# An antibody Fv against an M48 family metallopeptidase

The starting design is an antibody Fv that reaches along its target, an M48 family metallopeptidase from Gammaproteobacteria, with a long CDR-H3 loop. All structures here are predicted, and every change in binding is a computer model's judgment of those structures rather than a measurement.

Target: MSGRVADYQSRMEVAPAGVKVQDLGYRWGSCGKGDWLYFHWKTILLPARIAEYVVVHEIAHLHEPHHTPAFWLRVERAMPDYYQRKTWLAEHGIDVEGI

Starting design: VH: QVQLVQSGAEVKKPGSSVKVSCKASGGSISKYPIGWVRQAPGQGLEWVGSVIPRLGKTNYARKFQGRVTITADKSSNIAYMELTSLRFEDTAVYYCARREFKMTLSDEPVDDNDEYVWGQGTTVTVSS VL: QSALTQPPSASGSPGQSVTISCTGTYNDDGYGNFASWYQQHAGKVPKLMIFEASRRPSGVPDRFSGSKSGNTASLTVSGLQAEDEADYYCSSLDVSTRRWVFGGGTKLTVL

Backbone model:
Amino acid sequence: MSGRVADYQSRMEVAPAGVKVQDLGYRWGSCGKGDWLYFHWKTILLPARIAEYVVVHEIAHLHEPHHTPAFWLRVERAMPDYYQRKTWLAEHGIDVEGI
Amino acid sequence: QVQLVQSGAEVKKPGSSVKVSCKASGGSISKYPIGWVRQAPGQGLEWVGSVIPRLGKTNYARKFQGRVTITADKSSNIAYMELTSLRFEDTAVYYCARREFKMTLSDEPVDDNDEYVWGQGTTVTVSS
Amino acid sequence: QSALTQPPSASGSPGQSVTISCTGTYNDDGYGNFASWYQQHAGKVPKLMIFEASRRPSGVPDRFSGSKSGNTASLTVSGLQAEDEADYYCSSLDVSTRRWVFGGGTKLTVL
Repeated sequence: MSGRVADYQSRMEVAPAGVKVQDLGYRWGSCGKGDWLYFHWKTILLPARIAEYVVVHEIAHLHEPHHTPAFWLRVERAMPDYYQRKTWLAEHGIDVEGI
Repeated sequence: QVQLVQSGAEVKKPGSSVKVSCKASGGSISKYPIGWVRQAPGQGLEWVGSVIPRLGKTNYARKFQGRVTITADKSSNIAYMELTSLRFEDTAVYYCARREFKMTLSDEPVDDNDEYVWGQGTTVTVSS
Repeated sequence: QSALTQPPSASGSPGQSVTISCTGTYNDDGYGNFASWYQQHAGKVPKLMIFEASRRPSGVPDRFSGSKSGNTASLTVSGLQAEDEADYYCSSLDVSTRRWVFGGGTKLTVL
């Protein structure tokens, strides 16, 4: 996750204070207090291009805390096919769960 | 609410095969991984393997690699576990199980509907 | 190959707290042991009590709690009751192989 954050923070013109991987409950990712980015440990189980979308999504929250038109414009600039990845995650993200 | 109903008990000879079924009702199996766990008499739980029905992707415990095949038929809503070259130590109760929940991203509504379902178990007895 | 080690038994008197450990092989790239815990009464199917180290499913009493530290996950049963007498299994994902593993189980006796 840290390497993916490094790849996109330059492109998106923002740097988080840090990156942590932990249990986030029902969240794939979170932009938290003090500009820290958090990712669920299960993100390593996602296809790479989907994990990249999770990263871009949370980096965009460093500029835009809410899902405004400005937020989605930032996501789209960094990742023009974001809508396809977002749709995939909504439909298939649970495929990485199991026993 | 989903229920998992497994096929009935089986008595098999050593060297033969068994195929246990796990039918979902009240929901589709296509969205969620199906896992298989067994328990020999007086023993602990042992993970056998799993399938992701949407992808057809399987993962098996090393111990069962080469002898187990786990499948899902999305149209019939049934998952299967087939174990070949049966041995006396394969005598066990075999369970199917799945877990249902959704994960979200920041600034999205959280869906905390979390269900965990086990089948009733299928006793497989390997006897000569 | 992650192996999960549990003590084979644990005991406590009614009203006390008992903690059961589950120690895995170190394969942590920042993940630790996100164990699930299952309760099994004799002759019954297992029941999920804790998942992702510390989360409790709906309907599980809050006297069941979980935690982790490094490769060790712990289940704590507080306010011990007679019906807590059961076998307890931990399970976790080996991220490197994407295989699940169970611990050997702990028989909890209520004295």

Binder residues carry H: or L: for the heavy or light chain, and target residues have no prefix. Numbering is sequential along each chain rather than following an antibody scheme.

CDR-H3 runs past Y26, R27 and W28 and sets its tip beside H57, E58 and H61, the family's HExxH metal-binding motif. Other heavy-chain residues meet the target's C-terminal stretch, H92 to I99, while the light chain lies against D23, W41 and L45. Each round edits the best design so far, the parent.

## CDR-H3 and its light-chain flank

Round 1 is H:D107L + H:D114N + L:Y31I. The aspartates touch H66/H67 and Y26 respectively, and the tyrosine lies against V21, W41 and I44. The variant underperforms in silico, and no reliable pose emerges. Leucine cannot make the side-chain hydrogen bond to H66, one possible cost among several.

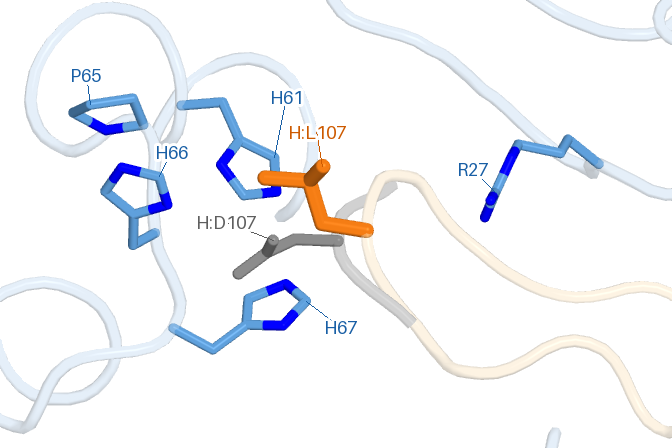
H:D107L near H61, H66 and H67, with the old side chain gray, the new one orange and target residues blue. Here and below, any dashes link polar atoms that lie close in one sampled model; the text counts only contacts that most of the models share.

Round 2 tries H:R99K + H:F101V + H:V110P. The arginine sits near the like-charged K42, the phenylalanine touches Y26 and E97, and the valine also meets Y26. It scores below the parent, its placement uncertain. Valine offers less surface than a ring, and proline may constrain the loop.

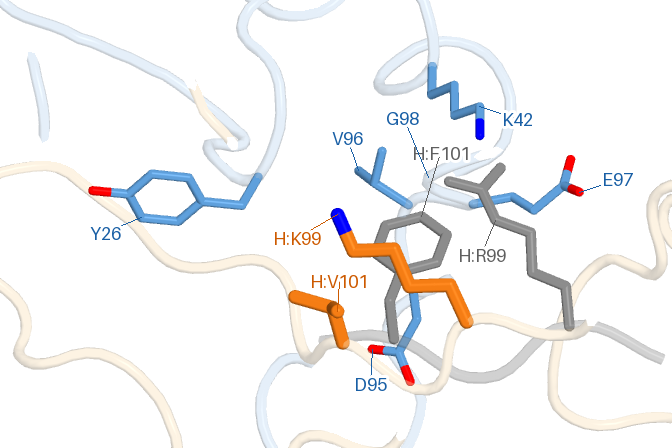
H:F101V and H:R99K with Y26, K42 and E97.

In round 3, H:R99Y + H:D107N replaces the arginine near K42 and the aspartate bonded to H66. The calculation disfavors the pair and cannot place it firmly. Evidently, removing the like charge is not enough in this combination.

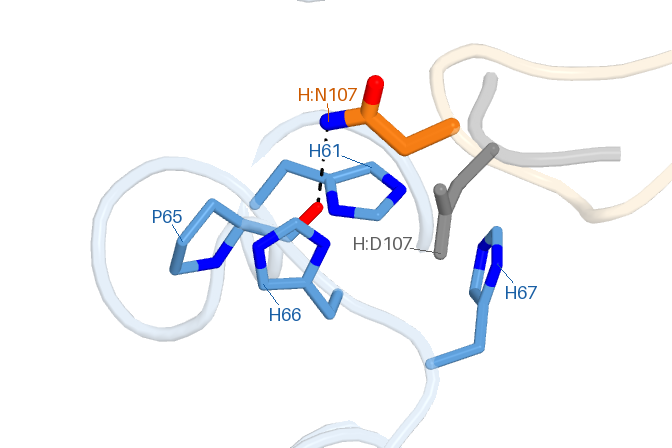
H:D107N beside H61, H66 and H67.

Round 4 combines H:K102L + L:Y31V + L:R55G. The lysine only grazes Y26 and I94, the tyrosine covers V21, W41 and I44, and the arginine pairs with D23. This underperforms, with no dependable pose. Valine may be too short to span that hydrophobic patch, and glycine may loosen CDR-L2.

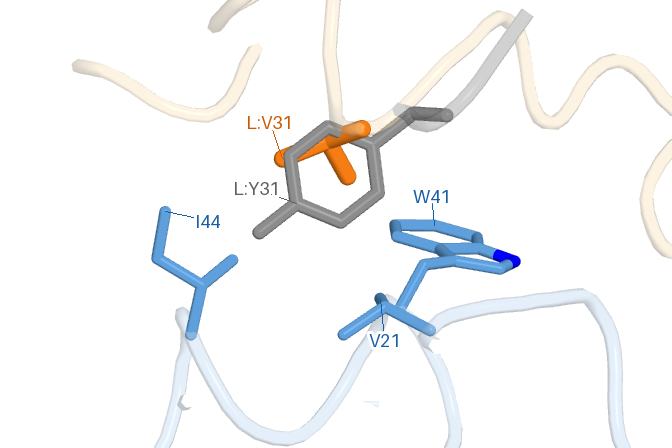
L:Y31V with V21, W41 and I44.

## The CDR-H3 tip and its supports

Round 5 makes H:K31V + H:M103V + H:L105W. The lysine brushes I94 and D95, the methionine rests against Y26, W28 and H40, and the leucine nestles among Y53, V54, H57 and L89. The design is disfavored and its pose unresolved. Tryptophan could crowd the leucine's pocket, while valine lacks methionine's reach.

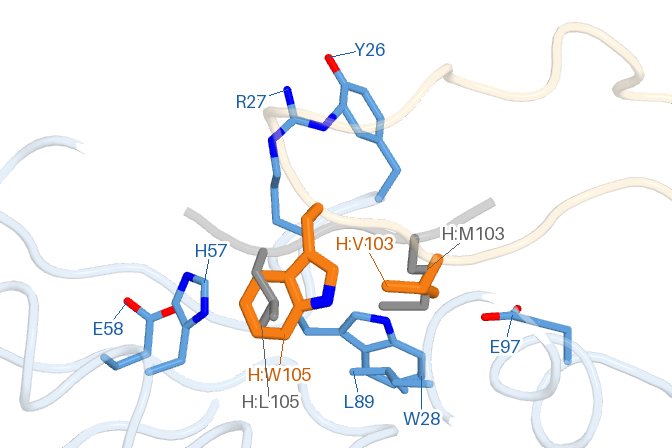
H:L105W and H:M103V among Y26, W28, H57 and L89.

Round 6, H:L105F + H:S106A + L:R55K, alters the same leucine, the arginine paired with D23, and a serine that hydrogen-bonds to E58 and the backbone of G29 and C31. It scores below the parent, without a trustworthy pose. Alanine lacks the hydroxyl for those bonds, and phenylalanine may fit the pocket poorly.

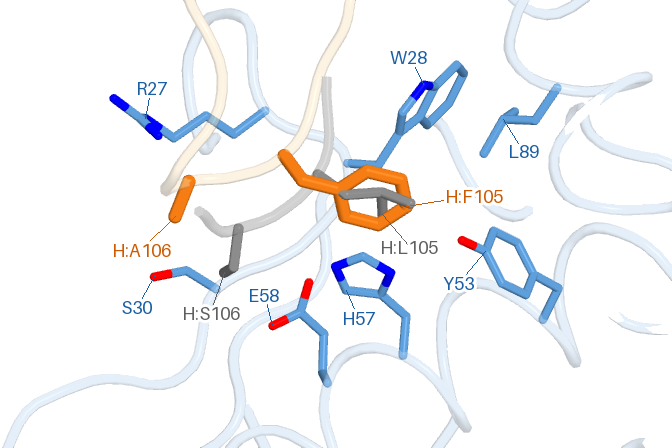
H:L105F and H:S106A near Y53, H57, E58 and L89.

Round 7 brings H:D107E + H:E108D + L:E52L. H:D107 engages H66 and H67, and the H:E108 backbone bonds to R27. L:E52 bonds to H40 and pairs with K42, though it lies near the acidic D23 and E97. The variant underperforms and finds no settled position. The heavy-chain swaps preserve charge, so altered reach or the lost light-chain bonds may matter.

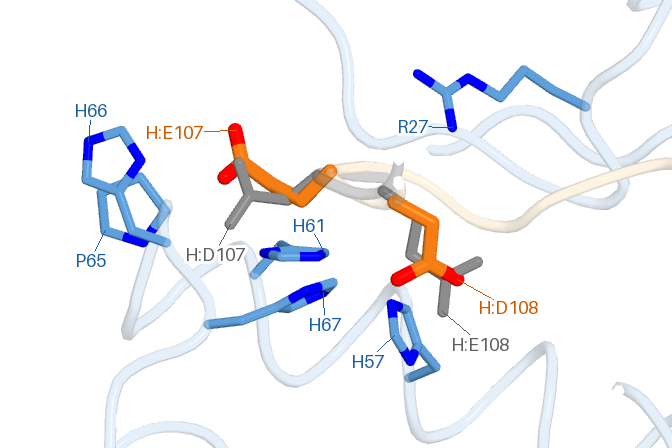
H:D107E and H:E108D with R27, H66 and H67.

In round 8, H:R54N + H:R99H changes one arginine lying against H92 and another near K42. The calculation disfavors it, leaving the pose in doubt. Both replacements are shorter and largely uncharged, which may suit the acidic C-terminal stretch less well.

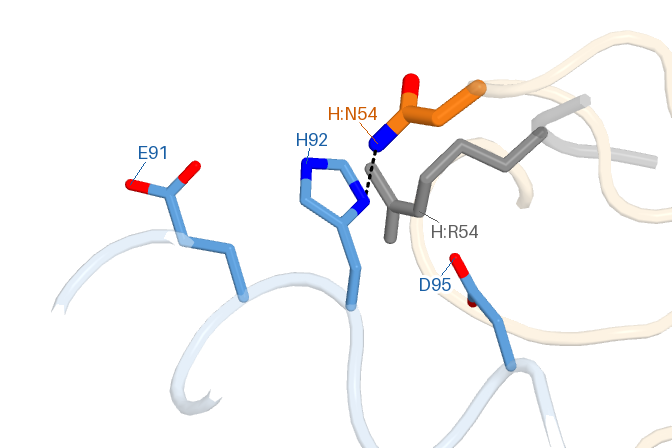
H:R54N beside E91, H92 and D95.

Round 9 is H:T104L + H:L105K + H:D107N. The threonine bonds to Y26, R27 and W28, the leucine occupies its pocket, and the aspartate holds H66. This scores below the parent, with no convincing placement. Putting a charge in a largely hydrophobic pocket is a plausible penalty.

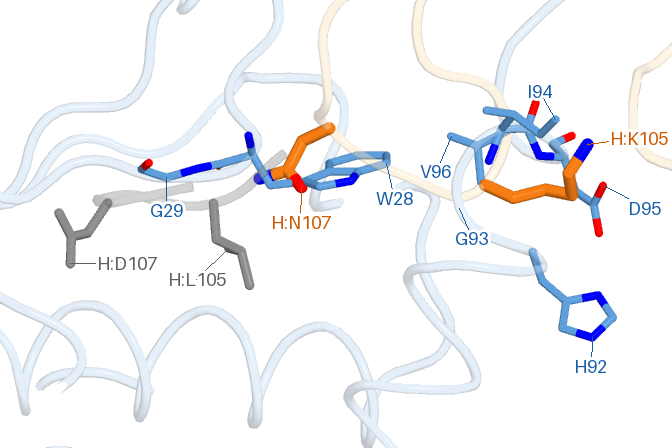
H:D107N and H:L105K, laid onto the parent's pose, with W28, G29, H92 and I94.

## Around Y26 and W41

Round 10 introduces H:S50F + H:F101W + H:Y116H. The serine skims I99, the phenylalanine touches Y26 and E97, and the tyrosine has no lasting target contact. The combination underperforms and cannot be placed reliably. The added bulk at H:50 or H:101 may be hard to accommodate.

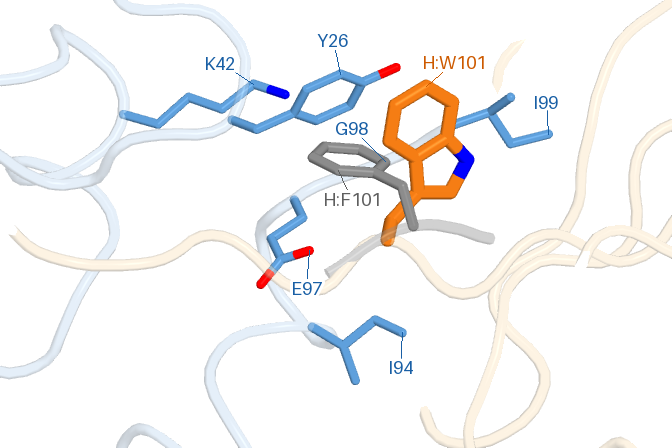
H:F101W with Y26, K42 and E97.

Round 11, H:S106R + L:F34A, replaces the serine bonded to E58 and a ring resting on W41. It is disfavored, with an uncertain pose. Arginine could in principle pair with E58, but is probably too large for the serine's niche, and alanine gives up the aromatic contact.

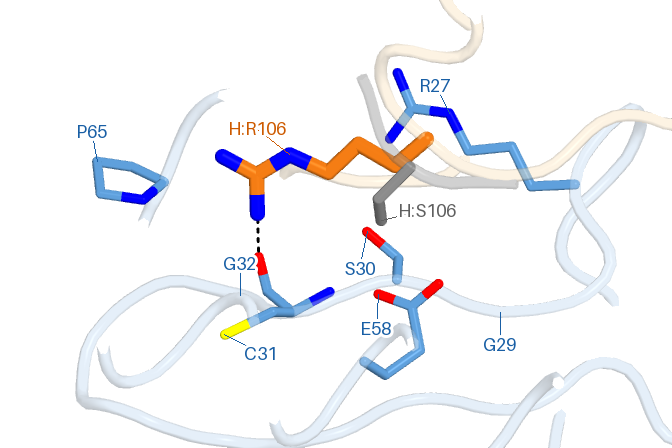
H:S106R among G29, C31 and E58.

Round 12 applies H:F101V + H:E108Y + L:F34L, where the old residues meet Y26/E97, R27 and W41 respectively. The result scores below the parent and lacks a credible pose. Losing both phenylalanine rings may weaken the packing.

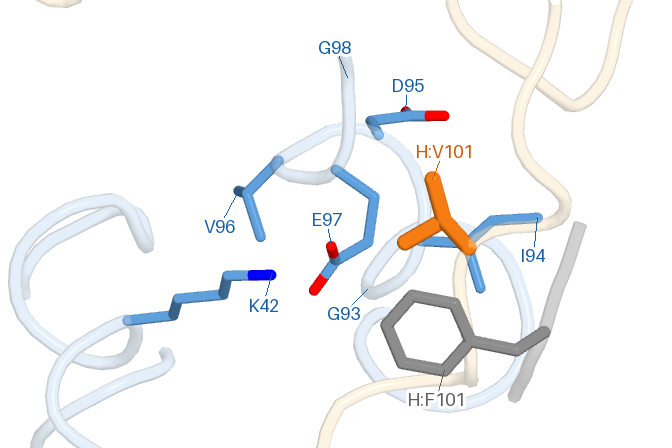
H:F101V, laid onto the parent's pose, with K42, I94 and E97.

Round 13 tests H:T104R + H:D112E + L:R55K. The threonine bonds along Y26 to W28, the aspartate touches Y26, and the arginine pairs with D23. The design scores about level with the parent, which stays. H:R104 keeps the backbone-to-backbone bonds with Y26 and W28, suggesting that the main chain does much of the work here. H:E112 and L:K55 make no steady contacts. The pose shifts, with H:K57 gaining G98 as H:W47 loses its bond to I99.

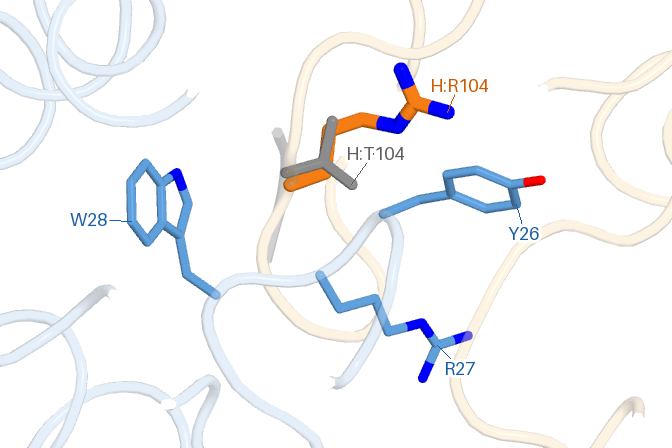
H:T104R alongside Y26, R27 and W28.

Round 14 takes H:T104R + H:D112E alone, changing the same contacts along Y26 to W28. Again the calculation sees little difference, and the parent stays. The backbone pairing survives a similar shift. Since only L:R55K separates these two rounds, that edit looks roughly neutral.

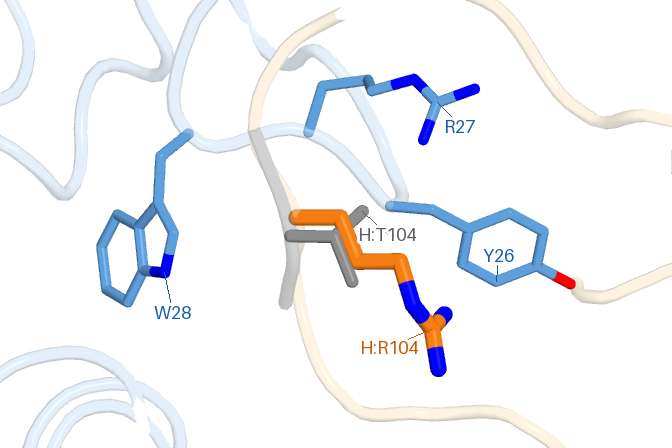
H:T104R with Y26, R27 and W28.

## The target's C-terminal stretch

Round 15 is H:R99K + H:E100N + L:R55K. The heavy-chain arginine sits near K42, the glutamate has no regular partner, and the light-chain arginine pairs with D23. This outperforms the parent in silico by a wide margin and becomes the new parent.

H:K99 forms a salt bridge with E97, bonds to the G98 backbone and touches I99. H:N100 and L:K55 make no steady contacts. Elsewhere, H:K31 pairs with E91 and H:P33 trades D95 for I94 and I99, while H:W47 lets go of I99. Exchanging a like-charge neighbor for a salt bridge is an attractive explanation. However, H:R99K also appeared in round 2, so context matters, and H:E100N may help by removing a negative charge or reshaping the loop.

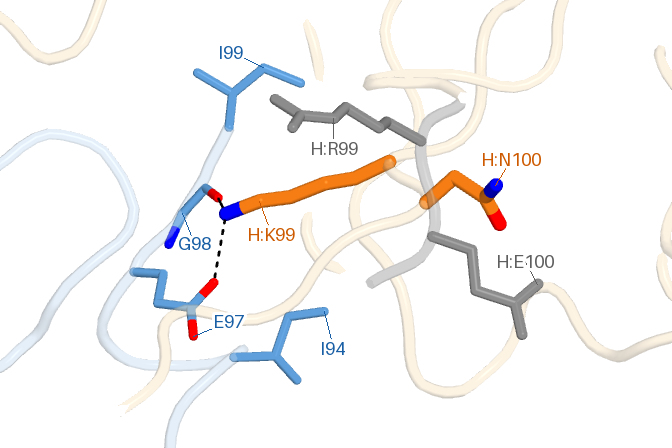
H:R99K and H:E100N with I94, E97, G98 and I99, the old binder laid onto the new pose.

Round 16 adds H:Y32R + H:F101Y, at residues touching I94 and Y26 respectively. The calculation favors the pair, and both edits are carried forward. Each new side chain keeps its partner, while the H:K31 salt bridge and some H:T104 hydrogen bonds disappear. The contacts do not explain the gain, though arginine may complement the nearby acids.

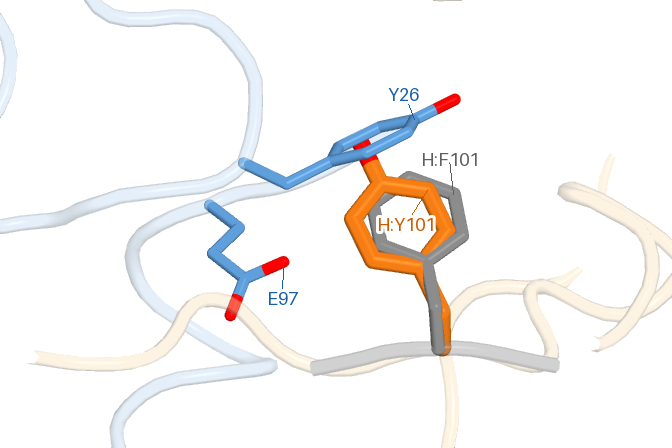
H:F101Y beside Y26 and E97.

In round 17, H:P33Y + H:Y101I changes a proline tucked against I94, G98 and I99 and the ring on Y26. It scores far below the parent. Isoleucine still touches Y26, but the pose shifts. Neither H:Y33 nor H:R32 reaches I94, H:S50 loses I99 and H:R54 loses D95, despite some new contacts nearby. The bulky tyrosine may displace this stretch, and isoleucine may be a poorer partner for Y26.

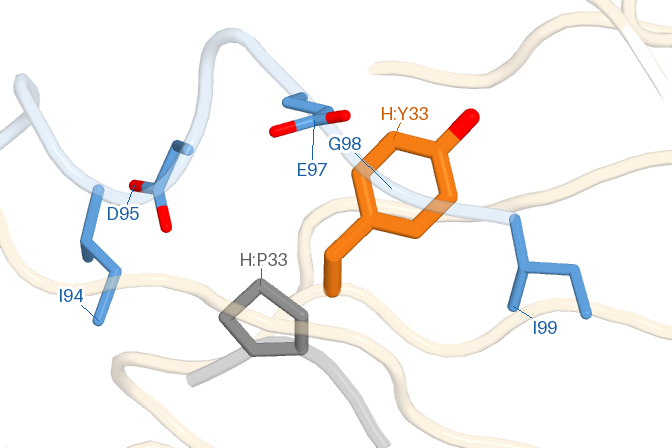
H:P33Y with I94, G98 and I99.

Round 18, H:I52K + H:K99E, replaces an isoleucine against D95 and the lysine paired with E97. The variant is strongly disfavored, and no reliable pose remains. Glutamate would face a like charge at E97, a likely cost, although H:I52K may contribute too.

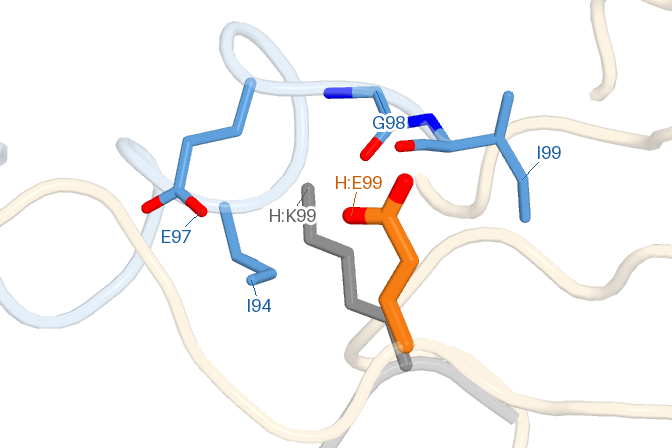
H:K99E, laid onto the parent's pose, with I94, E97, G98 and I99.

## The interface as a whole

The best design comes from round 16 and carries H:Y32R + H:R99K + H:E100N + H:F101Y + L:R55K. It scores far above the start, and its interface is predicted with confidence.

Final design: VH: QVQLVQSGAEVKKPGSSVKVSCKASGGSISKRPIGWVRQAPGQGLEWVGSVIPRLGKTNYARKFQGRVTITADKSSNIAYMELTSLRFEDTAVYYCARKNYKMTLSDEPVDDNDEYVWGQGTTVTVSS VL: QSALTQPPSASGSPGQSVTISCTGTYNDDGYGNFASWYQQHAGKVPKLMIFEASKRPSGVPDRFSGSKSGNTASLTVSGLQAEDEADYYCSSLDVSTRRWVFGGGTKLTVL

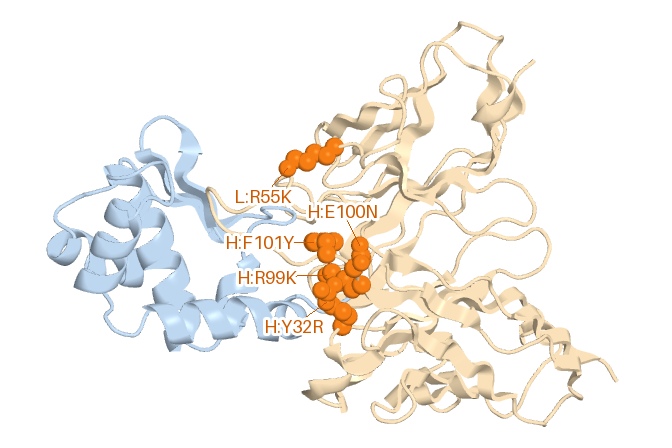
The whole final complex, with the target pale blue, the binder pale orange and side chains that differ from the start as orange spheres.

The predictions favor a binder that holds both the metal-site region and the C-terminal stretch, though grouped edits leave most individual preferences as inferences. At the CDR-H3 tip, they favor methionine at H:103 against W28 and H40, backbone pairing at H:104, and leucine at H:105 against Y53, V54 and H57. A small hydroxyl at H:106 suits E58, and aspartate at H:107 suits H66 and H67.

Along the C-terminal stretch, they favor positive charge facing the acids, with lysine at H:99 for E97 and arginine at H:54 for E91 and D95. Compact proline at H:33 fits against I94 and I99. Y26 appears to prefer a single aromatic ring at H:101, tyrosine in the best design.

The changes to avoid, on these predictions, are bulk or charge at H:105, loss of the H:106 hydroxyl, replacement of H:D107, an acid at H:99, a large ring at H:33 and an aliphatic side chain at H:101.